Interviewer: What chemical problem does this site pose?

Designer: The target, a LytR/AlgR family transcriptional regulator from Eubacteriales, possibly a single domain of it, presents basic side chains, nonpolar patches and an acidic loop. An antibody must match these while replacing the hydrogen bonds to water that it displaces. All structures and outcomes here are computational predictions, not experimental measurements.

Interviewer: The target sequence is: MKLICREGDVNLTKDNFVYAESELHYVSIWVLENDALQKYSLRITLDGLEKQITVSDIWRIHKSFLVNATYVKAIRRYGVNLTTGNILSVSRAKYNAIQQKYTEYNRKICK

The starting antibody Fv, numbered sequentially along each chain, is: VH: QVQLVQSGAEVKKPGSSVKVSCKASGGSFRDYAFSWVRQAPGQGLEWMGGIIPYSGTANYAQKFQGRVTITADESTSTAYMELSSLRSEDTAVYYCARKRFGGLRLSFWGQGTLVTVSS VL: DIVMTQSPDSLAVSLGERATINCKSSQSSSELENLRKSVAWYQQKPGQPPKLLIYWDFKRRSGVPDRFSGSGSGTDFTLTISSLQAEDVAVYYCQQDYDGRLTFGQGTKVEIK

Computed backbone of the complex, before any changes:
Amino acid sequence: MKLICREGDVNLTKDNFVYAESELHYVSIWVLENDALQKYSLRITLDGLEKQITVSDIWRIHKSFLVNATYVKAIRRYGVNLTTGNILSVSRAKYNAIQQKYTEYNRKICK
Amino acid sequence: QVQLVQSGAEVKKPGSSVKVSCKASGGSFRDYAFSWVRQAPGQGLEWMGGIIPYSGTANYAQKFQGRVTITADESTSTAYMELSSLRSEDTAVYYCARKRFGGLRLSFWGQGTLVTVSS
Amino acid sequence: DIVMTQSPDSLAVSLGERATINCKSSQSSSELENLRKSVAWYQQKPGQPPKLLIYWDFKRRSGVPDRFSGSGSGTDFTLTISSLQAEDVAVYYCQQDYDGRLTFGQGTKVEIK
Repeated sequence: MKLICREGDVNLTKDNFVYAESELHYVSIWVLENDALQKYSLRITLDGLEKQITVSDIWRIHKSFLVNATYVKAIRRYGVNLTTGNILSVSRAKYNAIQQKYTEYNRKICK
Repeated sequence: QVQLVQSGAEVKKPGSSVKVSCKASGGSFRDYAFSWVRQAPGQGLEWMGGIIPYSGTANYAQKFQGRVTITADESTSTAYMELSSLRSEDTAVYYCARKRFGGLRLSFWGQGTLVTVSS
Repeated sequence: DIVMTQSPDSLAVSLGERATINCKSSQSSSELENLRKSVAWYQQKPGQPPKLLIYWDFKRRSGVPDRFSGSGSGTDFTLTISSLQAEDVAVYYCQQDYDGRLTFGQGTKVEIK
């Protein structure tokens, strides 16, 4: 999936997309490149980005966050702990659904 | 290219303190979490604690709680580990190590600092 | 505190043969946590600092030969060297990360038989 961002073009894959965060007028997309997170900015809504995403296992966990399940190591106390060390908030309304999604995702990757 | 250069070997008396430095070069100092890991002669690796420079948050292994202090100085790109109330069992090589934020575990290691505690 | 228990403590393997190192975490399994994303493996040769080999989801670090692989599920993890080479003589450590707190296994010494 190719995106044209302020910092340049980026091709999102299931392996490099880590999470997206909404800001006032922009969405920041955090991409894993050369063992580091790189930020790419788009003038778009998070809802708009979510509808365009073709990468699988991308979850809307909060009004402000989309996360790639591949980078989730644990769900604790209304938060999602990432392998990168980030902790992203989960909306109270979404918490039970995200726990269920993660349980099913973990069963799937064990097969 | 990230490099970690540690202070030189030290000989200490029991009951004293030691402070080991770890100077980082290459990459942003704030982008990496630091850990301190020691290894006694002929023994395995033992995590002592770590610090995240951008938050200033330090955490410590339970075994070293109360004896170890880990700090970071952004102006000099240097992390420090201080161990107090030294005992002969504290004779070891002390490593600093960093993980790149958003990346590998302990990807970058210093050369190690030998601390000898002798009576 | 999490404890990582390695076995065996030492291992002698003929050149070109398979070496297998096991590691078990004391952390309880949970459907809301995937421990394979918290485990790493390190190689240490005499007089050198450890080197990272395998990290989350059993990914190899860039430059690590493909004869090294990680596997496991639940609380049980394995490092495999599919065809042991002379340069693979070292001590190997598993390591777990639990909320920024690290724990190493006691190490496994691998030698040529």

This is our template. Step one is light-chain E31Q/L32S/S38I/D57Y. How does it fare?

Designer: It ranks far worse. In the template, light-chain Glu31 in CDR-L1 forms a salt bridge with target Arg107, while light-chain Leu32 rests against target Gln99. Glutamine lacks the charge and serine the bulk, which may matter, but the variant cannot be placed reliably and the mutations cannot be separated.

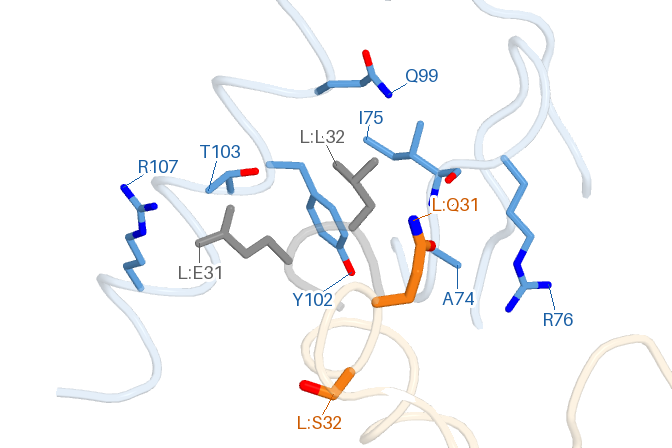
Light-chain L32S/E31Q, overlaid on the template pose near target Gln99, Thr103 and Arg107, with old side chains gray, new ones orange and target residues blue. Only one of the repeated predictions is pictured each time, with dashes for its possible hydrogen bonds; only those that persist from model to model count as bonds in the text.

Interviewer: What about heavy-chain R100Y/G102L/R105I with light-chain E33A?

Designer: Predicted affinity is lower. The template's heavy-chain Arg100 lies against target Asp35 and Ala36, and light-chain Glu33 pairs with target Arg76. R100Y and E33A each remove a charge beside an opposite one, a plausible cost, though the new contacts are uncertain.

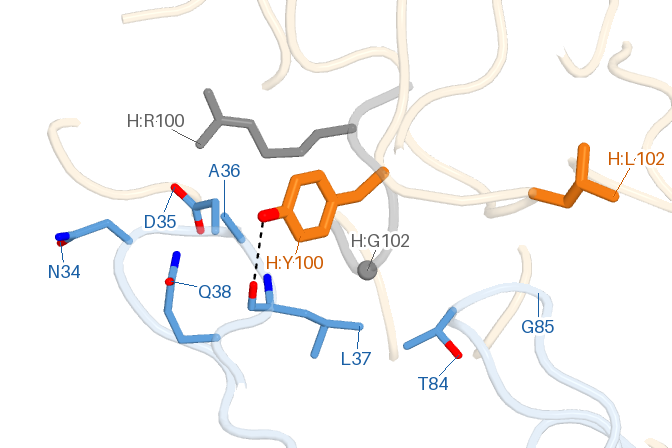
Heavy-chain R100Y/G102L near target Asp35, Ala36 and Thr84.

Interviewer: And heavy-chain G103D/R105I with light-chain L32P/W56L?

Designer: The calculation strongly disfavors it, yielding no dependable pose. Light-chain Leu32 normally hydrogen-bonds to target Ile75, backbone to backbone, and proline could distort that arrangement. In CDR-L2, leucine offers less surface than light-chain Trp56 for covering target Tyr71 and Thr83.

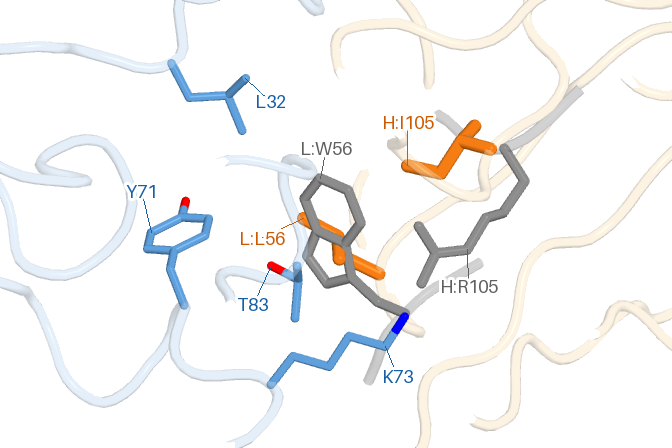
Light-chain W56L and heavy-chain R105I, with target Leu32, Tyr71, Lys73 and Thr83.

Interviewer: Next is light-chain Q27N/E31L/D97N.

Designer: That is predicted to bind much more weakly. It neutralizes light-chain Glu31 and Asp97, the partners of target Arg107 and Lys73. Asparagine keeps roughly the shape of aspartate but cannot form a salt bridge. Lost charge pairing is only an inference, since the placement is unresolved.

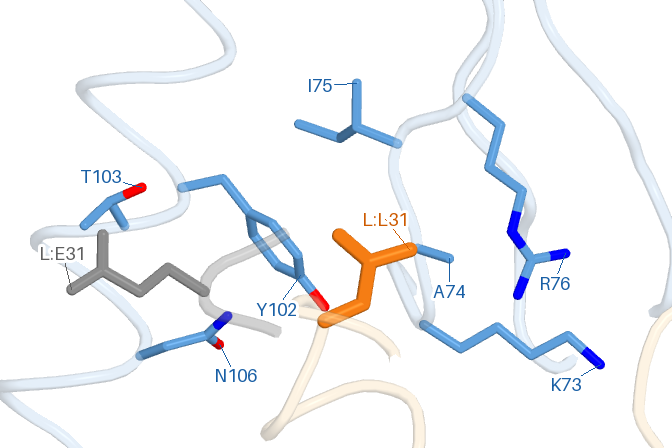
Light-chain E31L, overlaid on the template pose near target Tyr102, Thr103 and Asn106.

Interviewer: How does heavy-chain F101T/R105Y with light-chain L32N do?

Designer: It ranks far worse, with no trustworthy binding geometry. In the template, heavy-chain Phe101 only grazes the target and heavy-chain Arg105 has no steady contact. Asparagine at light-chain 32 could keep the backbone bond, but its polar amide may replace leucine poorly against target Gln99.

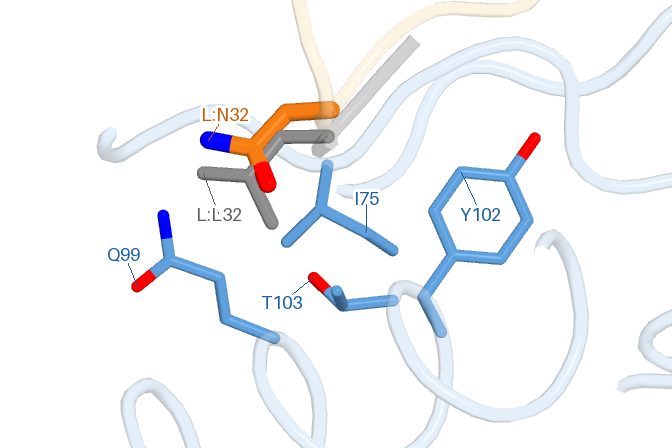
Light-chain L32N near target Ile75, Gln99 and Tyr102.

Interviewer: Now heavy-chain G103H with light-chain K37Q/S38Y/W56Q?

Designer: Predicted affinity falls sharply. The template's light-chain Lys37 hydrogen-bonds to the backbone of target Thr70 and lies along target Lys73 and Thr83. Glutamine is shorter and neutral there, and at light-chain 56 it gives up the aromatic ring. Either might loosen this patch, but the new pose is too uncertain to tell.

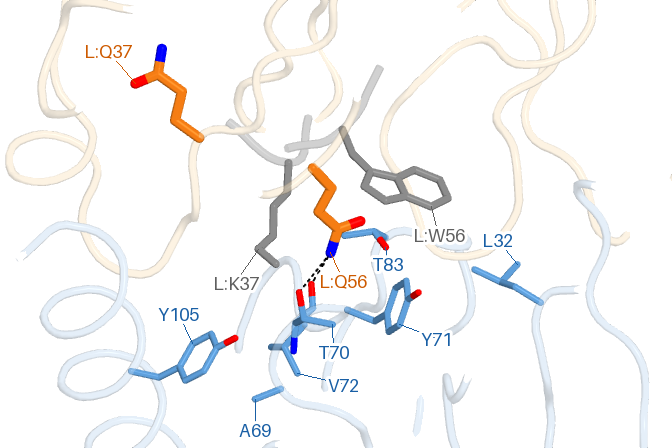
Light-chain W56Q/K37Q near target Thr70, Tyr71 and Thr83.

Interviewer: What happens with heavy-chain F101Y/G102S and light-chain K37S?

Designer: It is heavily disfavored by the calculation and finds no convincing position. Serine is probably too short to reach the target Thr70 backbone as light-chain Lys37 does. The heavy-chain mutations affect only glancing contacts, although replacing glycine could also reshape CDR-H3.

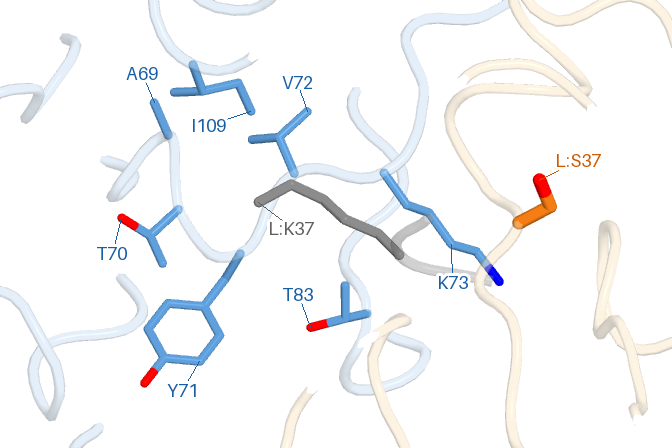
Light-chain K37S, overlaid on the template pose near target Thr70, Lys73 and Thr83.

Interviewer: Take heavy-chain R100M/G102L with light-chain L32N/K37L.

Designer: This one ranks worse. Leucine keeps some of the hydrocarbon of light-chain Lys37, but its side chain cannot donate a hydrogen bond to target Thr70. The contacts with target Asp35 and Gln99 may suffer too, though the model does not establish what replaces them.

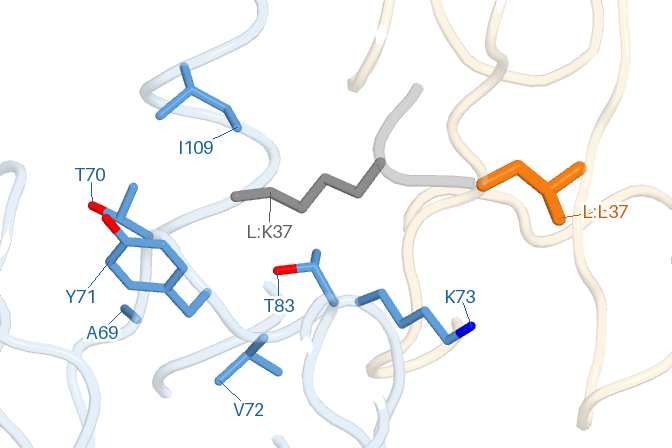
Light-chain K37L, overlaid on the template pose near target Thr70, Lys73 and Thr83.

Interviewer: And heavy-chain G102L with light-chain S38T/Y55E/Y98F?

Designer: It is predicted to bind more weakly. Of these template residues, only light-chain Tyr98 makes a firm contact, with target Arg76, and phenylalanine keeps its ring. Framework light-chain Tyr55 makes no steady contact. With the variant's pose unsettled, the contacts do not explain the loss.

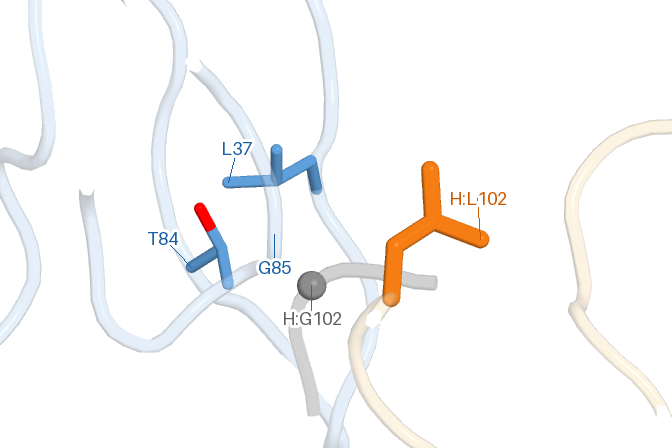
Heavy-chain G102L, overlaid on the template pose near target Leu37, Thr84 and Gly85.

Interviewer: What of heavy-chain G102L with light-chain E31S/S38Y?

Designer: Predicted affinity is much lower, and the docking is unreliable. Like glutamine and leucine, serine at light-chain 31 cannot form the salt bridge with target Arg107. That pattern suggests the acid matters, although the bulk added at the other positions could also interfere.

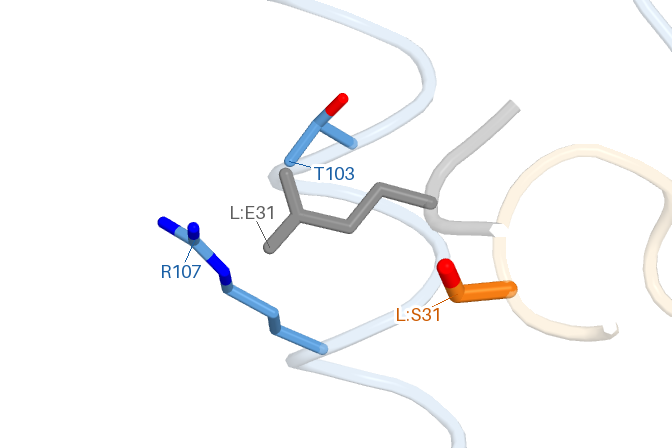
Light-chain E31S, overlaid on the template pose near target Thr103 and Arg107.

Interviewer: Then comes light-chain E33Y/R36F/Y55D/D97S.

Designer: The ranking is far worse. Light-chain Glu33 and Asp97 no longer supply charges for target Arg76 and Lys73, and a ring replaces light-chain Arg36, which brushes target Ile109. No clear pose emerges, but poorer charge matching is a reasonable suspicion.

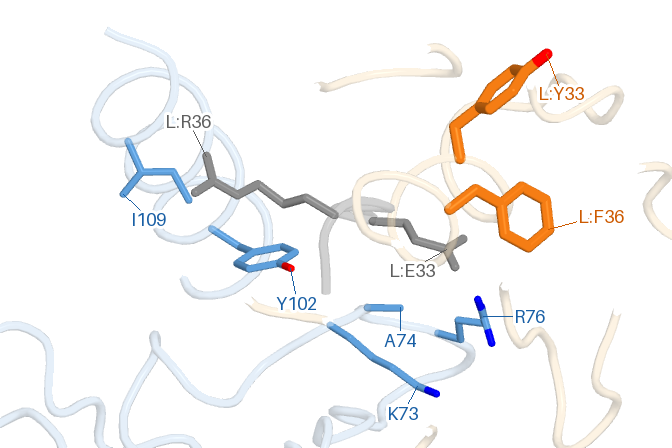
Light-chain E33Y/R36F near target Ala74, Arg76 and Ile109.

Interviewer: How about heavy-chain G103S/R105E with light-chain D99T?

Designer: The calculation disfavors it. In CDR-L3 of the template, light-chain Asp99 forms a salt bridge with target Arg76 and a hydrogen bond with target Asn81. Threonine could at best keep the hydrogen bond. The heavy-chain positions have no steady contacts to lose, and the variant's own remain undetermined.

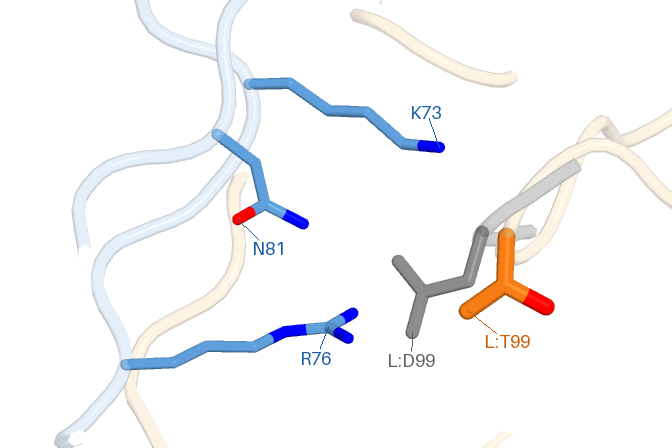
Light-chain D99T near target Lys73, Arg76 and Asn81.

Interviewer: What about heavy-chain Y32L/S55L with light-chain S29P/G100R?

Designer: It ranks better and becomes the template. None of these CDR positions touches the target steadily, before or after. Elsewhere, light-chain Tyr55 gains packing and a hydrogen bond with target Asp35, and light-chain Trp56 reaches target Thr84. Heavy-chain Arg100 loses target Asp35, while light-chain Tyr98 and Asp99 lose their contacts with target Arg76. Altered loop shapes may shift the fit, but no single mutation can be credited.

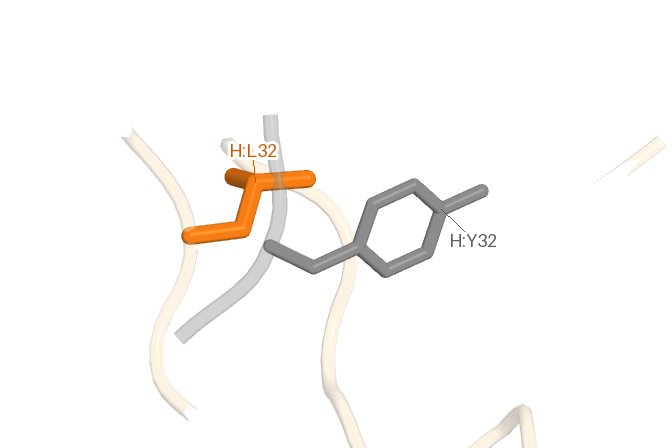
Heavy-chain Y32L, with no target residue near enough to draw.

Interviewer: And heavy-chain R30K/K99L/S107G on that template?

Designer: Predicted affinity is higher, so these mutations are carried forward too. Neither the old nor the new residues, in CDR-H1 and CDR-H3, contact the target steadily. Removing a charge and adding a flexible glycine might help CDR-H3 settle, but the contacts offer no explanation.

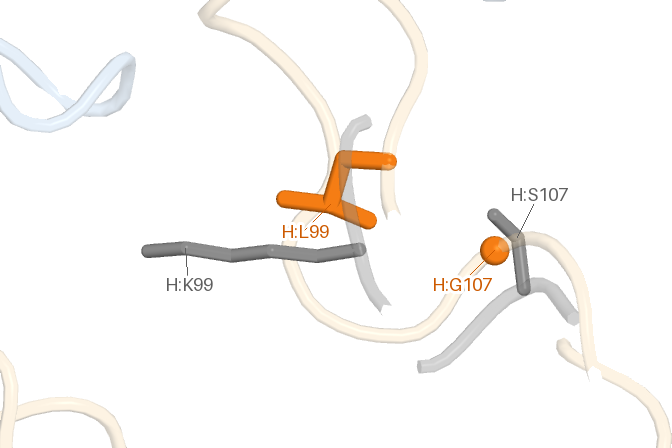
Heavy-chain K99L/S107G, with no target residue close enough to show.

Interviewer: Which design is best overall?

Designer: The one combining heavy-chain R30K/Y32L/S55L/K99L/S107G with light-chain S29P/G100R. It ranks far better than the start, and its interface is modelled with confidence.

Its sequence is: VH: QVQLVQSGAEVKKPGSSVKVSCKASGGSFKDLAFSWVRQAPGQGLEWMGGIIPYLGTANYAQKFQGRVTITADESTSTAYMELSSLRSEDTAVYYCARLRFGGLRLGFWGQGTLVTVSS VL: DIVMTQSPDSLAVSLGERATINCKSSQSPSELENLRKSVAWYQQKPGQPPKLLIYWDFKRRSGVPDRFSGSGSGTDFTLTISSLQAEDVAVYYCQQDYDRRLTFGQGTKVEIK

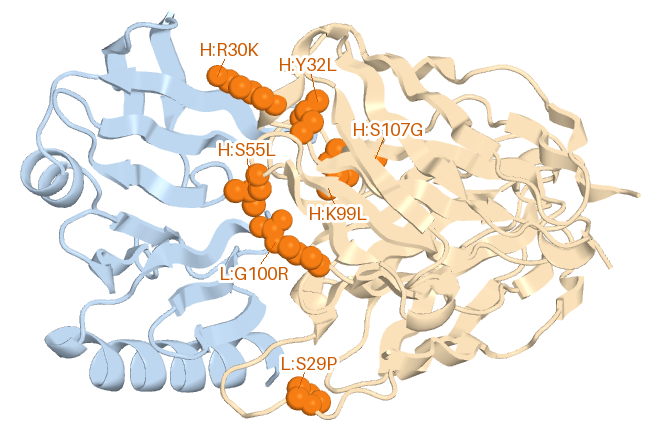
The final complex, with the target pale blue, the binder pale orange and side chains that differ from the start as orange spheres.

Interviewer: So what does this target want from a binder?

Designer: The predictions favor an interface carried mainly by the light chain. Acids at light-chain 31, 97 and 99 pair with target Arg107, Lys73 and Arg76 respectively, that last bridge being present again in the final model. The backbones of light-chain Leu32 and Asn34 bond to those of target Ile75 and Lys73, with the leucine's nonpolar side chain against target Gln99.

Long hydrogen-bond donors suit light-chain 36 and 37, reaching the backbones of target Ile109 and Thr70. A large aromatic at light-chain 56 covers target Leu32, Tyr71, Thr83 and Thr84. Target Asp35 takes hydrogen bonds from light-chain Tyr55 and Ser62, and packing from light-chain Arg61 and heavy-chain Leu104.

The calculations argue against neutralizing those acids, shortening light-chain Lys37, or replacing light-chain Leu32 or Trp56, though every such mutation comes bundled with others. They favor keeping this core and varying the loop residues around it, while leaving open whether any of these designs really binds.